# Swapping side chains on a minibinder for a Streptomyces xylanase

The target is endo-1,4-beta-xylanase from an unclassified Streptomyces.

Target sequence: MGEEYIDEAFRAAHRADPKARLFLNEYGVEEEGERWDALYDLVKRLKERGVPIDGVGLQNHEYAPGDRTDPETFRSHVRDLAELGVQARVSEMDVPIGEDEEDGRQTQADEMAGKLRVCLEEPNCTSFSTWGFTDRYGSTADTKIYPPRTADSLPWDAALRPKLAYERLLEAFDEA

Starting binder: RRHEGLMLSKVSLTDDILSIEFENKKGNPLTFQQPVKGFDRDKKYRLISIVLSDEGYSADEVFEIFRRVMN

Predicted starting complex, target first:
């Protein structure tokens, strides 16, 4: 029951499509701590066993409105993965603003664009994707989330207008 | 287009996920994804239109991209 099912899942996927890049996707690893350490150690063991893992998807999907994670911690994790010989991706980016958070639009933009800059600067970070892009819909097609996520977490607002985070994402992207 | 050197590279609808991907001159991707299971055609069109219109694509260009995605 250990991690051997992970080995076989990757090996089977590789046999089924040898051209596919194979990623392990994970949430809750945006800060230093037990979850990150466990993920790092797992990927290291998979690589040592010759498992055909190509990368790790670091979700950056934040469930707690107002919580923030540091783009420089993300950079260190991306670099740690590079040392293991695997790619990193941001796979489900959003940054929810707390209900009474002063400067929430500014801190949302800083975190989202800051992590994009990391991804653009680190050679093994190969993709950056949001999960939803307008607060009008968010992840409403994913009915597993209850209650619905806060309405202020994505680059377009509920009136379908671009937010500061959108502008900062595109500025960072254009500058690279 | 509003941002020089930023190119639309892909608009796709796969497994009920709408993806709008841009690339910079170095080939780095930035992707806006939206789960759209159960969305009608008007909602899907509006989602594509919002992103592309903000980058200066004409109404004709947006419609042609939408038609290709929905084919």
């Amino acid at each position: 029951m250990g991690e051997e099912y992970i080995d076989e899942a990757f090996r089977a996927a590789h046999r089924a499509d040898p051209k596919a890049r194979l990623f392990l996707n994970e949430y809750g690893v945006e800060e230093e701590g037990e979850r990150w350490d466990a993920l790092y150690d797992l990927v290291k063991r998979l690589k040592e066993r010759g498992v055909p893992i190509d990368g790790v998807g670091l979700q950056n999907h934040e469930y707690a409105p107002g919580d923030r994670t540091d783009p420089e911690t993300f950079r260190s994790h991306v670099r740690d993965l590079a040392e293991l010989g695997v790619q990193a991706r941001v796979s489900e980016m959003d940054v929810p603003i707390g209900e009474d958070e002063e400067d929430g639009r500014q801190t949302q933009a800083d975190e989202m664009a800051g992590k994009l800059r990391v991804c653009l600067e680190e050679p093994n970070c190969t993709s950056f994707s949001t999960w939803g892009f307008t607060d009008r819909y968010g992840s409403t097609a994913d009915t597993k989330i209850y209650p619905p996520r806060t309405a202020d977490s994505l680059p377009w607002d509920a009136a379908l207008r671009p937010k500061l985070a959108y502008e900062r994402l595109l500025e960072a992207f254009d500058e690279a | 287009r509003r941002h020089e050197g930023l190119m639309l590279s892909k608009v796709s609808l796969t497994d009920d996920i709408l993806s709008i991907e841009f690339e910079n001159k170095k080939g780095n991707p930035l992707t806006f994804q939206q789960p759209v299971k159960g969305f009608d055609r008007d909602k899907k069109y509006r989602l594509i239109s919002i992103v592309l219109s903000d980058e200066g694509y004409s109404a004709d260009e947006v419609f042609e991209i939408f038609r290709r995605v929905m084919n």

All structures and binding effects here are model predictions, and none is an experimental measurement.

1. What does Q to L at position 33 do? This glutamine, in the binder's third strand, hydrogen-bonds to the backbone of target S91 and T130 and rests against S129 and W131. The swap is computed to be strongly unfavorable, and the starting design remains the parent. The variant cannot be placed reliably on the target, perhaps because leucine's side chain cannot make hydrogen bonds.

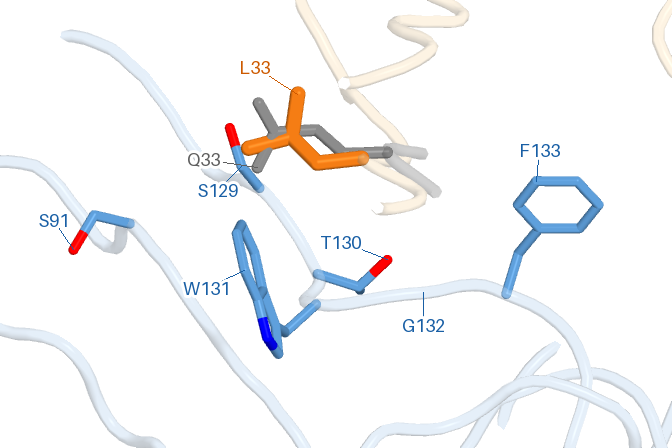
Q to L at binder position 33 near target S91, T130 and W131, with the old side chain gray, the new one orange and target residues blue. Here and below, any dashes link polar atoms that lie close in one sampled model; a bond that most other predictions lack is treated as absent in the text.

2. What about H to Y at position 3, R to E at 46, V to A at 51 and F to R at 63? H3, in a loop, touches target L170 and D174. In the first helix, R46 meets target L160, and V51 meets F133 and W156. F63 has no lasting contact. The variant is predicted to bind better and becomes the parent. Y3 adds a hydrogen bond to target E167, while E46 forms a salt bridge with R136 and a hydrogen bond to Y137. A51 keeps valine's partners, and R63 stays clear. Putting an acid near the target's arginine plausibly helps, though no swap can be credited individually.

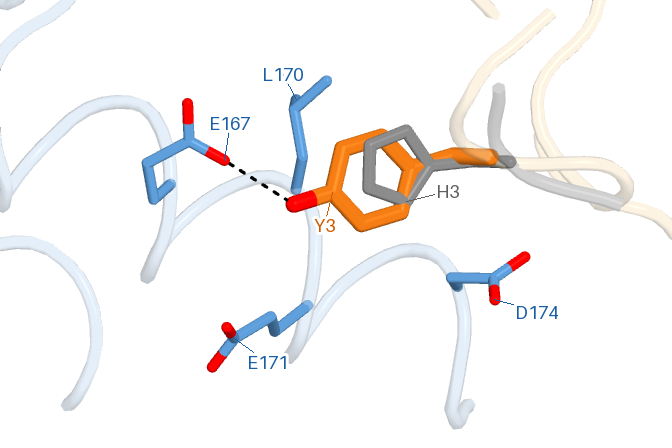
H to Y at binder position 3, with target E167, L170, E171 and D174.

3. How does Q compare with P at position 29? The proline lies in the third strand, against target S127. The swap is predicted to boost binding and is carried forward. Q29 makes backbone hydrogen bonds with target T126 and F128. Proline lacks a backbone NH, so removing it probably lets the strand pair more fully with the target's.

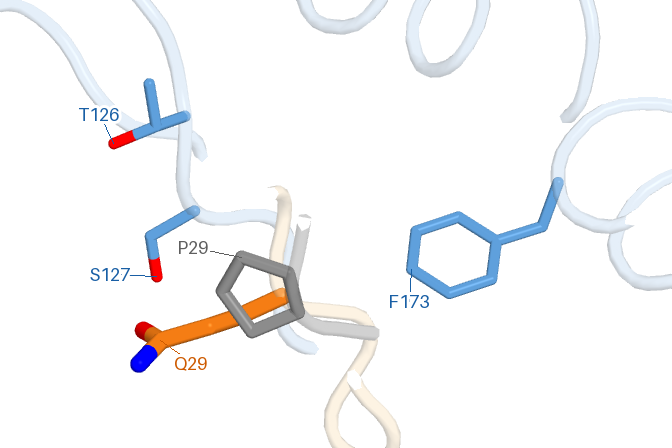
P to Q at binder position 29, with target T126, S127 and F173.

4. What follows from Y to F at position 3, G to P at 27 and T to N at 31? Y3 bonds to target E167 and touches L170, E171 and D174. G27 grazes target T126, and T31 pairs its backbone with F128 and T130. The result is a predicted loss, so the parent stands. N31 keeps the pairing and adds a hydrogen bond to target S129, and P27 still grazes T126. F3, lacking the hydroxyl, only brushes D174, which may be the cost, although the swaps cannot be separated.

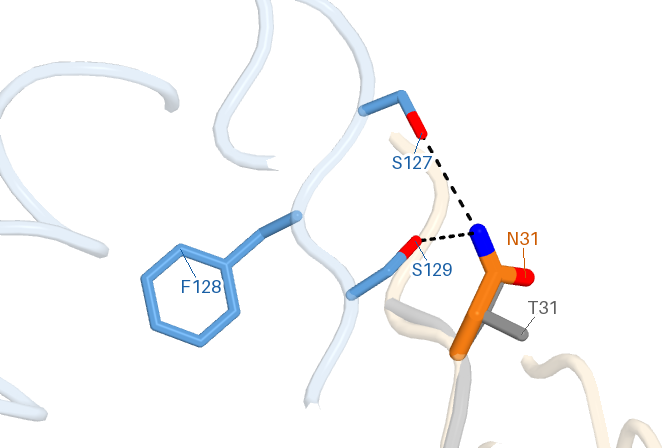
T to N at binder position 31, with target S127, F128 and S129.

5. How does the binder respond to L to M at position 18, Q to T at 29, F to I at 32 and E to W at 46? L18 skims target F133, Q29 pairs with the target's strand, and E46 bonds to R136 and Y137. F32 nestles among target T130, F133, P155, W156, Y166 and L170. This variant is predicted to bind much worse and is dropped. T29 preserves the pairing and M18 has no stable contact. I32 reaches only F133, and W46 only L160. The underfilled pocket and missing salt bridge are both plausible causes.

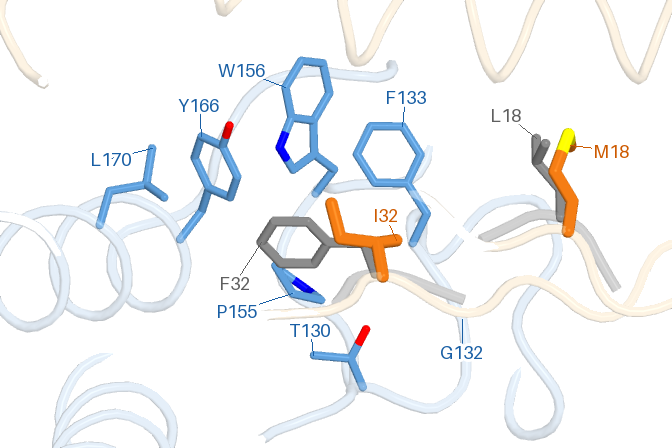
F to I at binder position 32 and L to M at 18, with target residues including F133, W156, Y166 and L170.

6. What is the effect of E to R at position 21? This second-strand glutamate has no regular partner on the target. Predicted binding is essentially unchanged, and the parent is kept. The arginine finds no partner either, which likely explains why reversing the charge matters so little.

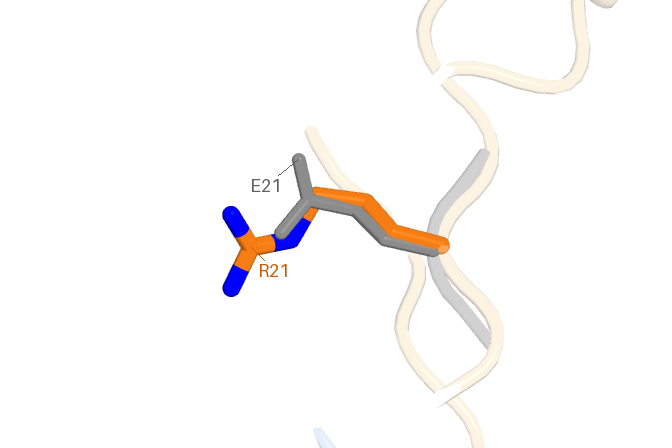
E to R at binder position 21, with no target residue near enough to show.

7. And N to L at position 24? The asparagine, also in the second strand, leans on target F173. The swap is computed to be unfavorable and is left behind. Leucine still meets F173, but binder N28 loses that contact, and binder G5 loses its backbone hydrogen bond to target D174. The asparagine may help position nearby parts of the binder, a job that a greasier side chain need not do as well.

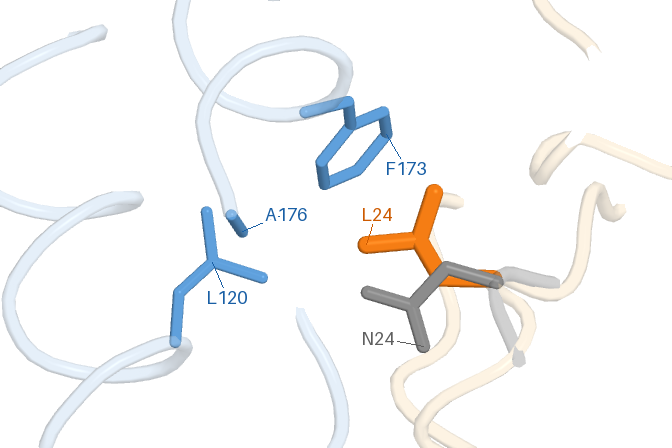
N to L at binder position 24, with target L120, F173 and A176.

8. What comes of P to Y at position 35? This third-strand proline sits against target W131. The swap is computed to be about neutral, so proline stays. Tyrosine meets the same tryptophan and gains no other partner, suggesting that the larger ring has little to add.

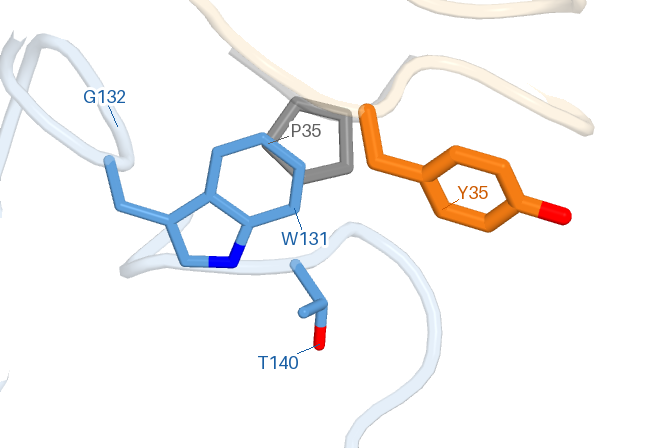
P to Y at binder position 35, with target W131, G132 and T140.

9. Does G to N at position 5 matter? The loop glycine hydrogen-bonds to target D174 through its backbone. Predicted binding hardly moves, and the parent is unchanged. N5 keeps that bond, lies against D174 and bonds to its backbone through the side chain. These extra contacts bring no evident benefit, possibly because water competes for them.

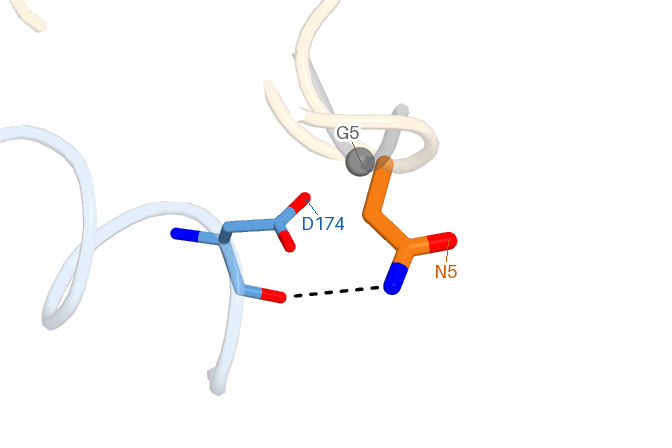
G to N at binder position 5, with target D174.

10. What happens with I to M at position 20, E to M at 23 and Q to L at 33? I20 touches target F133, E23 grazes F173, and Q33 bonds to the backbone of S91 and T130. A large predicted loss follows, and the variant is set aside. Both methionines keep the old contacts. L33 still meets target S129 and W131 but gives up the side-chain hydrogen bonds. Given the first variant, it is the leading suspect.

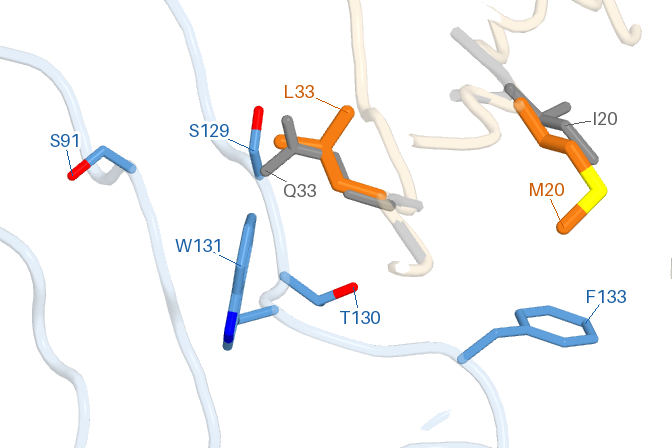
Q to L at binder position 33 and I to M at 20, with target S91, S129, T130, W131 and F133.

11. How do Y to W at position 3, I to S at 17 and E to Y at 46 fare? Y3 lies along the target helix from E167 to D174, I17 touches target W131, and E46 bonds to R136 and Y137. Together the swaps are predicted to diminish binding sharply, so none is kept. W3 and S17 lose hold of the target, and Y46 retains only L160. With hydrophobic and polar contacts disappearing together, the blame cannot be divided.

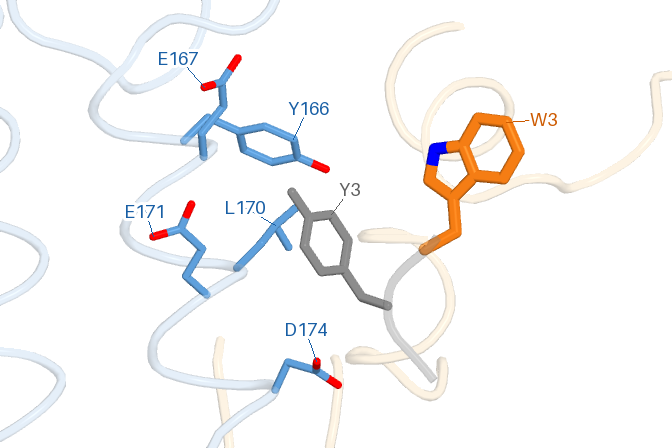
Y to W at binder position 3, with target Y166, E167, L170, E171 and D174.

12. What about E to P at position 4, G to N at 5 and K to V at 37? All lie in loops. The backbones of E4 and G5 bond to target D174, while K37 has no lasting contact. The combination is computed to be favorable and becomes the parent. P4 only brushes D174, N5 bonds to it through both backbone and side chain, and V37 stays off the target. Since the asparagine alone was about neutral, the other swaps or the combination probably matter. Proline may stiffen the loop, but the contacts do not settle this.

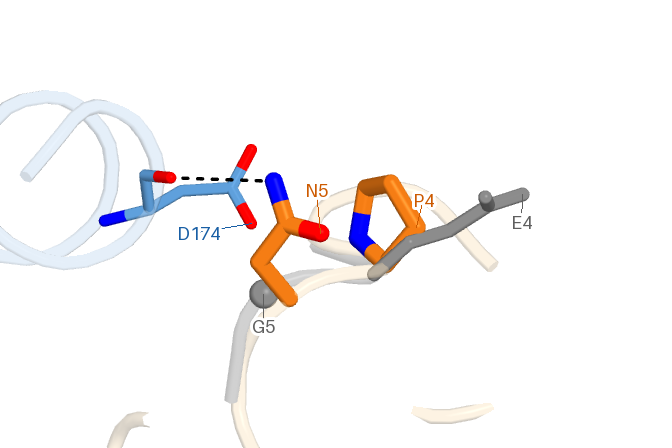
G to N at binder position 5 and E to P at 4, with target D174.

13. What does K to E at position 43 do? The lysine, in the first helix, rests against target Y137. There is no appreciable predicted change, and lysine is retained. Glutamate only skims Y137, so that contact and the charge here both seem to count for little.

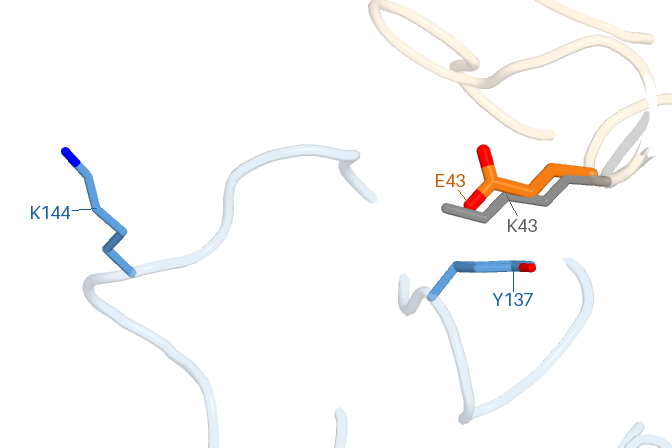
K to E at binder position 43, with target Y137 and K144.

14. How does Y compare with N at position 5? The asparagine touches target D174 and bonds to it through backbone and side chain. The tyrosine variant is predicted to bind worse, so N5 stays. Y5 keeps the backbone bond but loses the side-chain one, and binder L30 slips off target L170. Glycine did about as well as asparagine earlier without that side-chain bond, so tyrosine's bulk may be the greater problem.

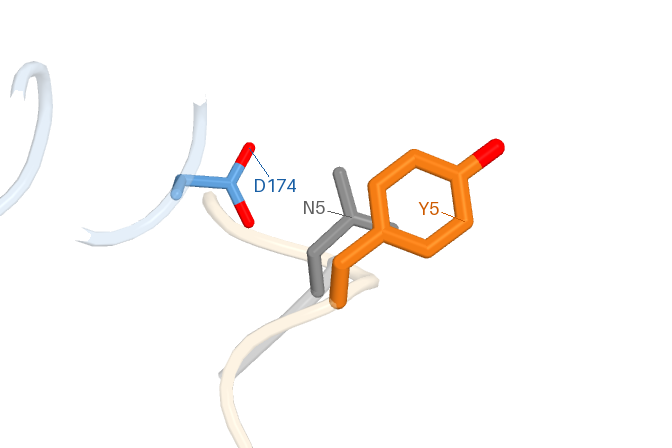
N to Y at binder position 5, with target D174.

15. What results from Y to N at position 3, N to M at 28, Q to Y at 33 and F to Y at 39? Y3 touches target L170, E171 and D174, N28 meets L120 and F173, Q33 bonds to the T130 backbone, and F39 lies against Y137. The set is computed to be highly unfavorable and is discarded. N3 bonds to target D174, M28 spreads across C119, L120 and T126 to F128, and Y39 bonds to the Y137 backbone. However, Y33 lacks glutamine's side-chain bond, N3 leaves L170, and binder N5 lets go of D174. These losses may outweigh the new contacts.

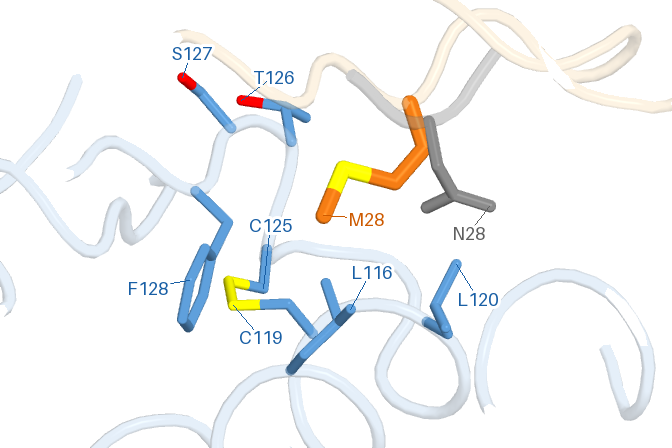
N to M at binder position 28, with target residues including C119, L120, T126 and F128.

16. What is the effect of N to V at position 28, P to A at 35 and E to N at 46? N28 touches target L120 and F173, P35 meets W131 and S139, and E46 bonds to R136 and Y137. The predicted loss is large, and the parent stands. No dependable bound arrangement emerges, so contacts cannot explain the result. Removing the charge at 46 is one possible contributor.

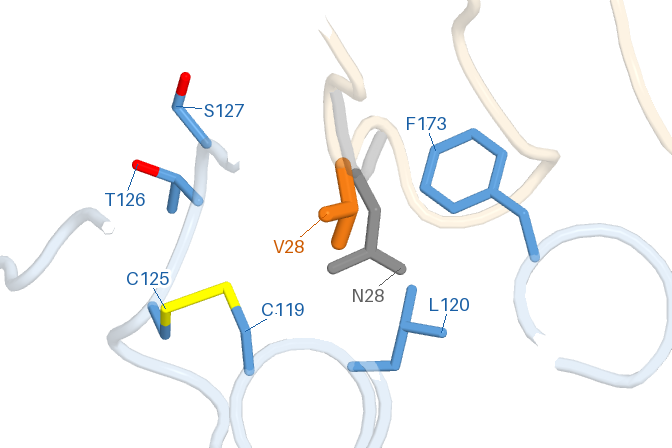
N to V at binder position 28, with target residues including L120, T126 and F173.

The best design is variant 12, which is predicted to bind much better than the start. It carries Y3, P4, N5, Q29, V37, E46, A51 and R63.

Final binder: RRYPNLMLSKVSLTDDILSIEFENKKGNQLTFQQPVVGFDRDKKYELISIALSDEGYSADEVREIFRRVMN

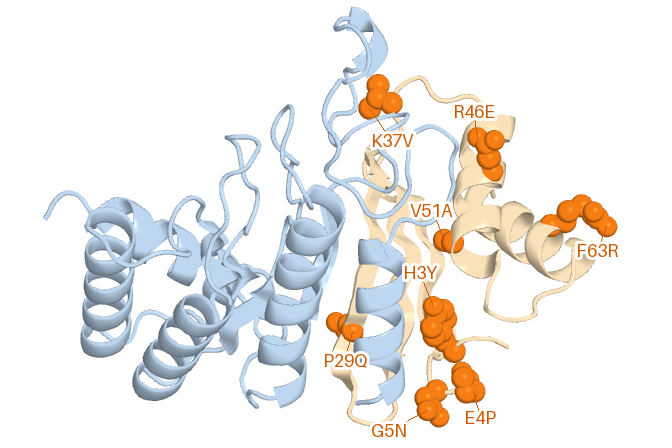
The final complex, with the target pale blue, the binder pale orange and side chains that differ from the start as orange spheres.

For this target, the predictions favor a binder strand at positions 29 to 33 that pairs with the target backbone from T126 to G132. Position 29 appears to need a free backbone NH, and position 33 a glutamine that can hydrogen-bond to the target backbone. Avoid proline at 29 and leucine at 33, and be wary of tyrosine there.

Around that strand, the favored design covers the target's hydrophobic surface. Binder F32 fills the pocket by target F133, W156 and L170, binder I17 and P35 cover target W131, and binder L6 and L30 meet target L170 and F173. It also sets a tyrosine at 3 against the target helix and a glutamate at 46 against target R136. Every replacement of Y3, F32 or E46 came with a predicted loss, though always alongside other swaps.

The predictions also prefer asparagine to leucine at binder position 24, and a compact residue to tyrosine at 5. They tolerate charge reversal at 21 and 43 and a larger ring at 35, but reward none of these.